Interviewer: The target is the bacterial acetyltransferase YpeA: MKIRPFQPADEAGVIALWQACGLTRPWNDPHRDIQRKLGEQPELFLVATGADGALLGSAMVGFDGHRGWVYYLAVSPDHRRMAIGRALMHEAERLLTERGCPKINLLVRSSNAEVVAFYRRLGYTQDDVISLGRRLIHDT

The starting nanobody, numbered sequentially along its chain, is: QLQLVESGGGLVQAGGSLRLSCTASGSTLVSGWFRQGPGKEREFVAYIFSSSGSTYYADSVKGRFTISRDNAKNTLYLQMNSLKSEDTAVYYCAATSRSSGFRQVWGKGTRVTVSS

Co-folded model of the target and the binder:
């Protein structure tokens, strides 16, 4: 298994992987999300590949100068999810630590106990905060 | 192994229309069209998701091009209207499947030439 930056040739496969993982939403255009990320720390947009070039996972990582963020953590349903997910998060932590990032934040839908359990096994804890958002640009 | 075969390219006058087809040898999750103009890099044109039918387009073709599928024939289409000289390119069908490990598979391409 190799973890490397996203390349344009990966795009259709990454979008298909996101859809297979239930990560695509009708109000977000995944092509536009990728285009925006390619303009902002593209070296932190990670893919995991097998020896045969199969796409095993992705992680969209960013540092905003205060905190690191992880979006689109996806693991192929046909592979060992814990091992690939752990490897992607460890690489994200390594890359963010090199940049002087002191803490990673992420958001998990409150109904998704399985994903919460995954992150807790990696040492992540719930912060005492409320997440608030406002749509600025409509993709659709 | 997933294989893709394009057809329908040709010479057309500006303002005209052309319909491209791509037949797949197996099931796909995401399929779409890319194009490569003379001396240019290959660029995204459109995607369609097999399960939801959701479509996505490059800004340069929105409102002029329509991507669609015929599931019974396992065939992807690109309807190209209001063609411009900038649309001259080799058009490639691309698709992914779970059985291909989410790798993107390409067709050999079909040439579209838009003349004034």
């Amino acid at each position: 298994m190799k973890i490397r930056p996203f390349q344009p040739a990966d795009e259709a496969g990454v979008i298909a992987l996101w859809q297979a993982c239930g990560l695509t939403r009708p109000w977000n255009d995944p092509h536009r999300d990728i285009q925006r990320k390619l303009g902002e720390q593209p070296e932190l947009f990670l893919v995991a590949t097998g020896a045969d070039g199969a796409l095993l996972g992705s992680a969209m990582v960013g540092f905003d100068g205060h905190r690191g963020w992880v979006y689109y953590l996806a693991v192929s349903p046909d592979h060992r999810r814990m091992a690939i997910g752990r490897a992607l998060m460890h690489e994200a932590e390594r890359l963010l630590t090199e940049r002087g990032c002191p803490k990673i934040n992420l958001l998990v839908r409150s109904s998704n106990a399985e994903v919460v359990a995954f992150y807790r096994r990696l040492g992540y804890t719930q912060d005492d905060v409320i997440s608030l958002g406002r749509r600025l640009i409509h993709d659709t | 192994q997933l294989q893709l075969v394009e057809s329908g390219g040709g010479l057309v006058q500006a303002g005209g229309s052309l319909r491209l087809s791509c037949t797949a040898s197996g099931s796909t999750l995401v399929s779409g069209w890319f194009r490569q103009g003379p001396g240019k890099e290959r660029e995204f044109v459109a995607y369609i998701f097999s399960s939801s039918g959701s479509t996505y387009y490059a800004d340069s073709v929105k409102g002029r091009f329509t991507i669609s599928r015929d599931n019974a024939k396992n065939t992807l289409y690109l309807q190209m209207n209001s063609l411009k000289s900038e649309d001259t390119a080799v058009y490639y069908c691309a698709a992914t499947s779970r059985s291909s490990g989410f790798r993107q598979v390409w067709g050999k391409g079909t040439r579209v030439t838009v003349s004034s």

The structures and outcomes discussed here come from a structural model, so they are plausible predictions that no measurement has confirmed.

What does S50T do to the binder?

Designer: Ser50 has no lasting contact with the target. The mutation is predicted to be harmless, ranking about level with the start, which remains the incumbent. Thr50 finds no partner either. The binder loses hydrogen bonds from Tyr47 to the target's Ala12 backbone and from Ser51 to its Gln19, apparently at little cost.

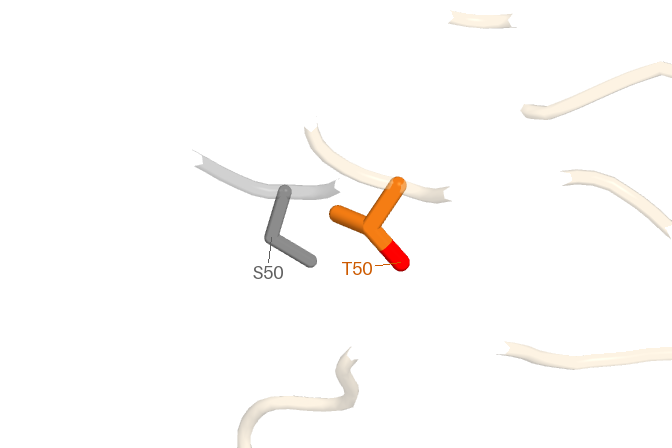
S50T, with the old side chain gray and the new one orange; target residues, blue in close-ups, are too distant to appear here. The close-ups each come from a single predicted structure, whose polar contacts are dashed; the description keeps to bonds found in a majority of the models.

Interviewer: And F49T/G101D?

Designer: Phe49 rests against the target's Ile15, Gln19 and Pro30, while Gly101 makes a backbone-to-backbone hydrogen bond with Leu55, in a target strand. This design ranks worse, and the model cannot place it reliably. Lost packing or crowding beside the strand could be responsible.

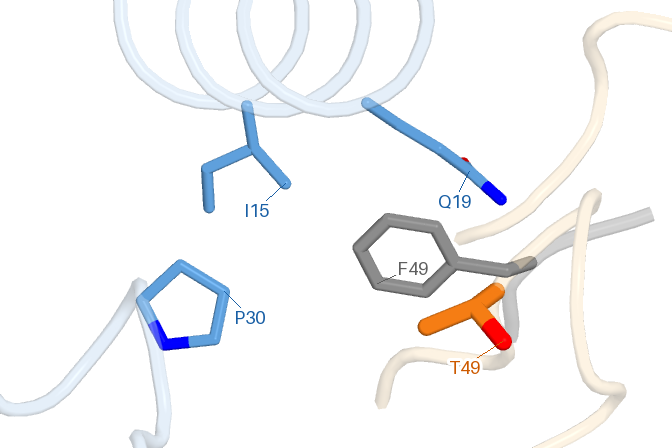
F49T overlaid on the incumbent's pose, with target Ile15, Gln19 and Pro30.

Interviewer: What about the two arginines, with R98L/R103Y?

Designer: Arg98 lies against target Pro77 and Asp78, forming a salt bridge with the latter. Arg103 forms one with target Asp52, hydrogen-bonds to its backbone, and touches Gly53 and Ala54. Predicted affinity falls. No dependable pose emerges, but neither replacement has a positive charge to offer those loop aspartates, which is a likely cause.

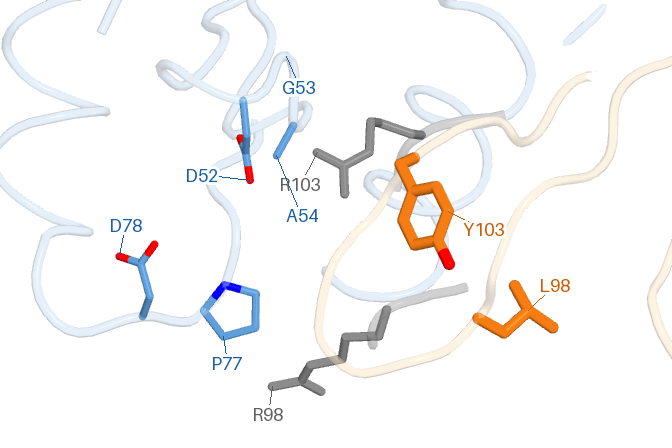
R98L/R103Y with target Asp52, Gly53, Ala54, Pro77 and Asp78.

Interviewer: How does V30H/F49Q fare?

Designer: Val30 sits on Ile15 and Ala16 of a target helix, and Phe49 covers the neighbouring Ile15, Gln19 and Pro30 patch. The pair is predicted to be harmful. Its contacts are uncertain, though more polar side chains may suit this largely nonpolar surface poorly, and histidine may also be too bulky.

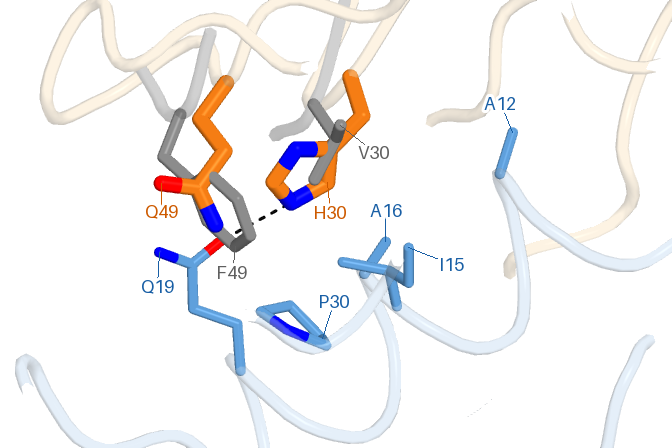
V30H/F49Q with target Ala12, Ile15, Ala16, Gln19 and Pro30.

Interviewer: What happens with G101I alone?

Designer: Gly101 holds target Leu55 through its backbone. With isoleucine, the design ranks worse and has no trustworthy placement. Glycine allows a close approach and unusual backbone angles, so a branched side chain probably interferes with that pairing.

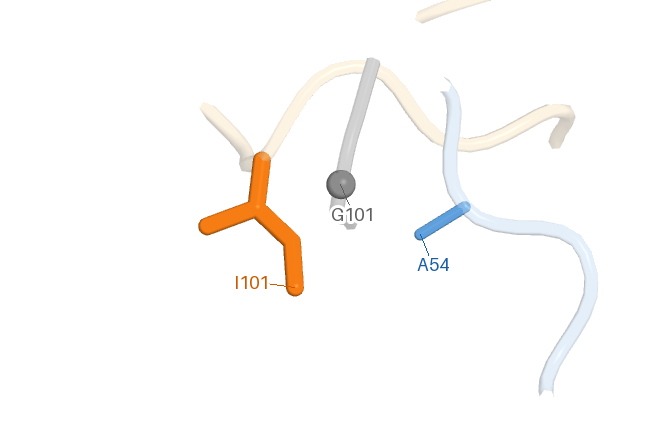
G101I beside target Ala54.

Interviewer: And F49Y/R98T?

Designer: Phe49 meets target Ile15, Gln19 and Pro30, and Arg98 meets target Pro77 and Asp78. Predicted affinity falls, leaving the binding arrangement unresolved. Threonine cannot keep the salt bridge, and tyrosine's hydroxyl may be awkward to bury, but their effects cannot be separated.

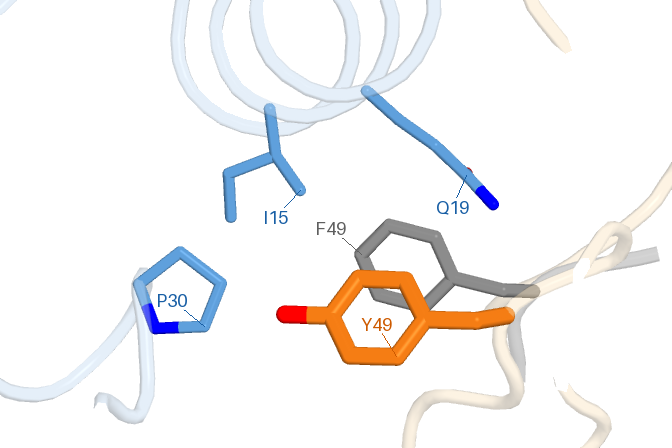
F49Y superimposed on the incumbent's pose, near target Ile15, Gln19 and Pro30.

Interviewer: What comes of T96L/G101F?

Designer: Thr96 touches Gly13 on the target helix, and Gly101 pairs with target Leu55. This design ranks worse, with no clear docking position. Both mutations add bulk. Given G101I, losing the glycine could be enough, so this says little about leucine at 96.

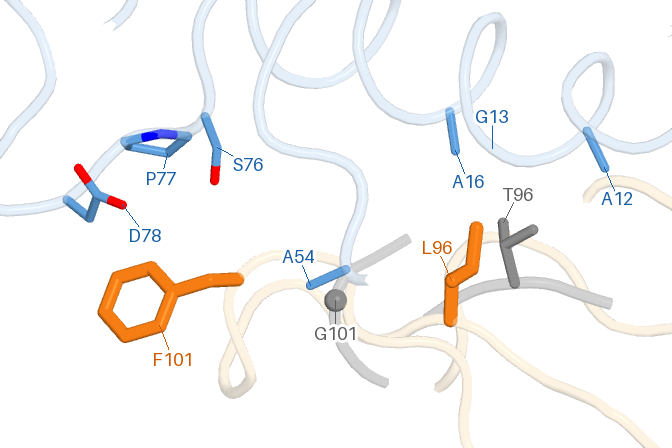
T96L/G101F with target Ala12, Gly13, Ala16, Ala54, Ser76, Pro77 and Asp78.

Interviewer: How about Y47K/R103Y?

Designer: Tyr47 lies across target Glu11, Ala12 and Ile15 and hydrogen-bonds to the Ala12 backbone. Arg103 engages target Asp52 through Ala54. The combination is predicted to be harmful, and the new contacts cannot be read. Lysine might in principle pair with target Glu11, but any such gain seems insufficient against losing both the ring at 47 and the salt bridge at 103.

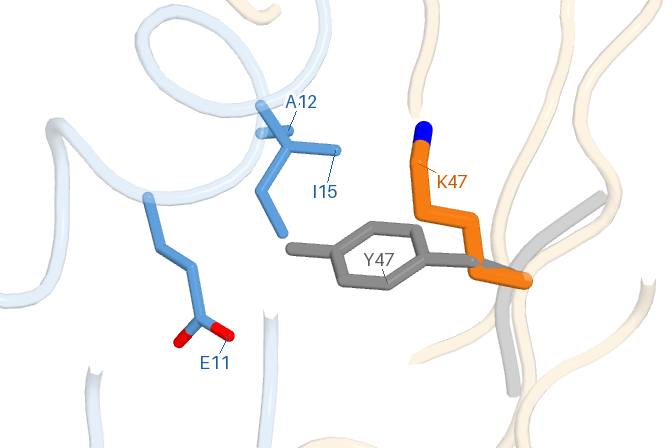
Y47K laid onto the incumbent's pose, with target Glu11, Ala12 and Ile15.

Interviewer: What does L29V change?

Designer: Leu29 leans on target Ala16. Predicted affinity is essentially unchanged, so the start is still the incumbent. Val29 reaches the same alanine, suggesting that leucine's extra length adds little.

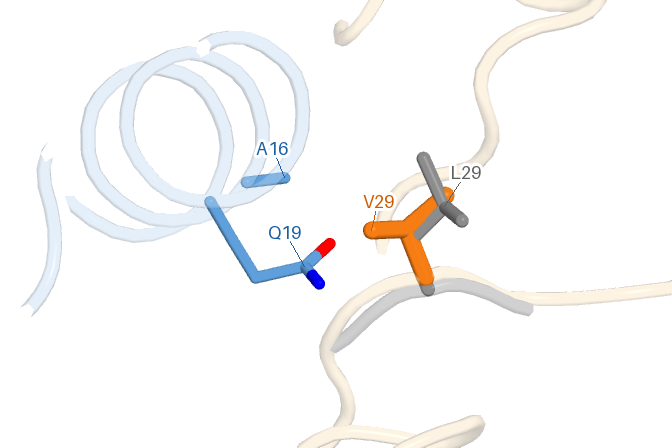
L29V with target Ala16 and Gln19.

Interviewer: And S51L/R98F?

Designer: Ser51 hydrogen-bonds to target Gln19, and Arg98 pairs with target Asp78 beside Pro77. The design ranks worse, and the model settles on no convincing complex. Neither hydrophobic side chain can reproduce the polar interaction it replaces, so either could contribute.

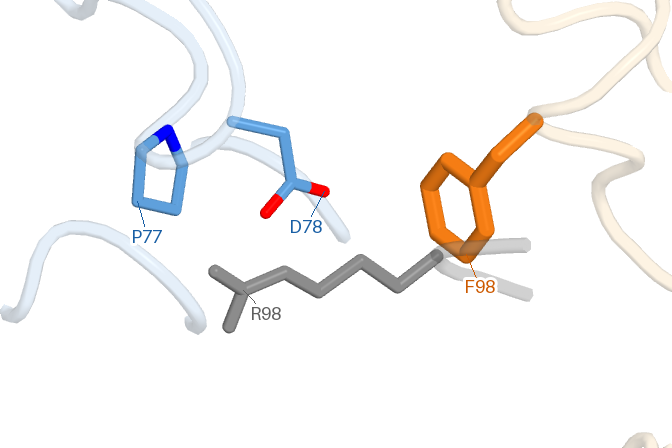
R98F overlaid on the incumbent's pose, beside target Pro77 and Asp78.

Interviewer: Where does F49L/T96I land?

Designer: Phe49 spans target Ile15, Gln19 and Pro30, while Thr96 touches only target Gly13. This design ranks better and becomes the incumbent. Leu49 keeps just the Ile15 contact, but Ile96 spreads over target Ala12, Gly13 and Ala16.

Elsewhere, binder Val30 shifts from target Ile15 to Ala12, and binder Tyr56 gains a hydrogen bond to target Asp29 and contact with His31. Binder Phe44 leaves that histidine, and Tyr47 loses its bond to the target's Ala12 backbone. Broader nonpolar coverage of the helix may help, as may the resettling around a smaller residue at 49, but neither mutation is isolated.

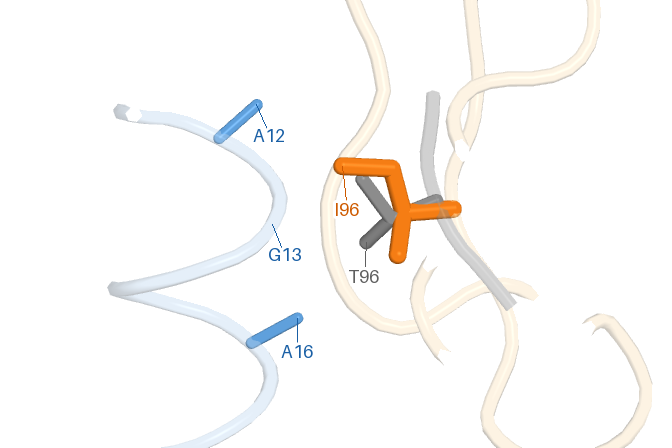
T96I with target Ala12, Gly13 and Ala16.

Interviewer: On that background, what does Y56Q do?

Designer: Tyr56 rests against target Asp29 and His31 and hydrogen-bonds to the aspartate. Predicted affinity falls, and the pose becomes uncertain. Glutamine can still form hydrogen bonds, so tyrosine's reach and broad ring are probably what is missed.

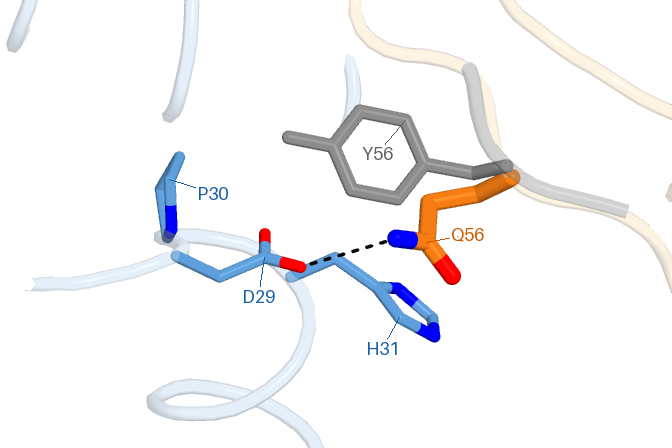
Y56Q with target Asp29, Pro30 and His31.

Interviewer: What about L29I/G101E?

Designer: Leu29 contacts target Ala16, and Gly101 bonds to the target's Leu55 backbone. This design ranks far worse and cannot be placed with confidence. Since valine is tolerated at 29 and every replacement of Gly101 accompanies a decline, glutamate is the likelier culprit. It would bring both bulk and charge to a close backbone contact.

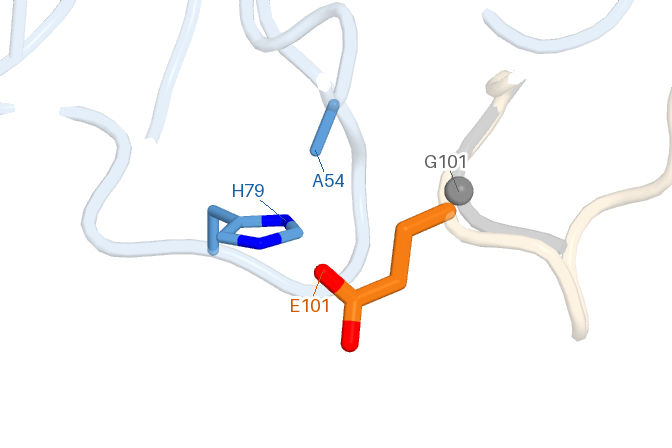
G101E with target Ala54 and His79.

Interviewer: And L29Q/I96A?

Designer: Leu29 touches target Ala16, and Ile96 covers target Ala12, Gly13 and Ala16. Predicted affinity rises sharply, making this the incumbent, with Leu49 retained. Gln29 forms a backbone hydrogen bond with target Gln19, while Ala96 touches only target Ala12.

Binder Val30 regains target Ile15, and binder Phe44 regains target His31. Binder Tyr56 returns to target Pro30, giving up His31 and its hydrogen bond to Asp29. The new polar link may matter, or alanine may let the helix seat more comfortably. The credit cannot be divided, but isoleucine's wider coverage is evidently dispensable here.

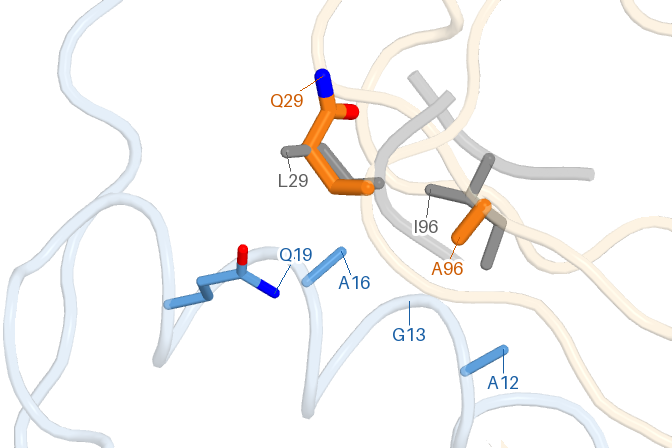
L29Q/I96A with target Ala12, Gly13, Ala16 and Gln19.

Interviewer: How does V30T compare?

Designer: Val30 nestles against target Ala12, Ile15 and Ala16. The mutation is predicted to be helpful and is carried forward. Thr30 keeps that packing and adds hydrogen bonds to target Gln19 and the backbone of Ala12 and Ala16. Threonine has nearly valine's shape, so it probably fills the same space while putting a hydroxyl to use.

Binder Tyr47 also gains a hydrogen bond to target Glu11, and binder Leu49 reaches target Gln19 and Thr24. Binder Gln104 loses a hydrogen bond to the target's Ala9 backbone.

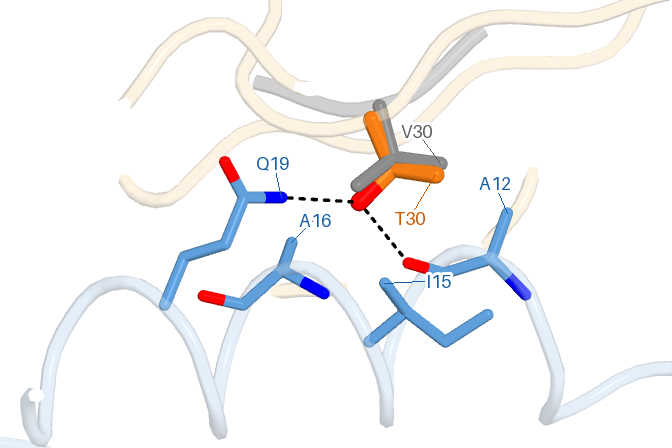
V30T with target Ala12, Ile15, Ala16 and Gln19.

Interviewer: Which design is best overall?

Designer: The one carrying L29Q/V30T/F49L/T96A. It ranks far better than the start, and its interface is modelled with confidence.

Its sequence is: QLQLVESGGGLVQAGGSLRLSCTASGSTQTSGWFRQGPGKEREFVAYILSSSGSTYYADSVKGRFTISRDNAKNTLYLQMNSLKSEDTAVYYCAAASRSSGFRQVWGKGTRVTVSS

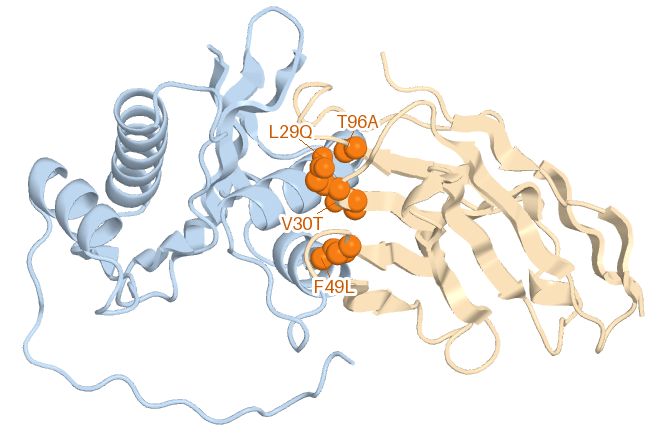
The final complex, with the target pale blue, the binder pale orange and side chains that differ from the start as orange spheres.

Interviewer: So what does this target want from a binder?

Designer: Along the target helix from Ala12 to Gln19, the predictions favor close packing combined with well-placed hydrogen bonds. Binder Thr30 has the clearest support, while Gln29, Leu49 and Ala96 are supported only in combination. Target Gln19 is a hub, bonding with binder residues 29, 30, 50 and 51.

They also favor keeping the binder's aromatic Tyr56 by target Asp29 and Pro30, and Gly101 against the target strand at Leu55. Paired mutations suggest retaining Tyr47 on the helix and the positive charges of Arg98 and Arg103 opposite target Asp78 and Asp52. Binder Phe102 bridges the helix and strand, and binder Asp59 pairs with target Arg32, though neither is varied.

The changes to avoid, on these predictions, are adding a side chain at 101, removing the ring at 56, and trading those arginines for uncharged residues.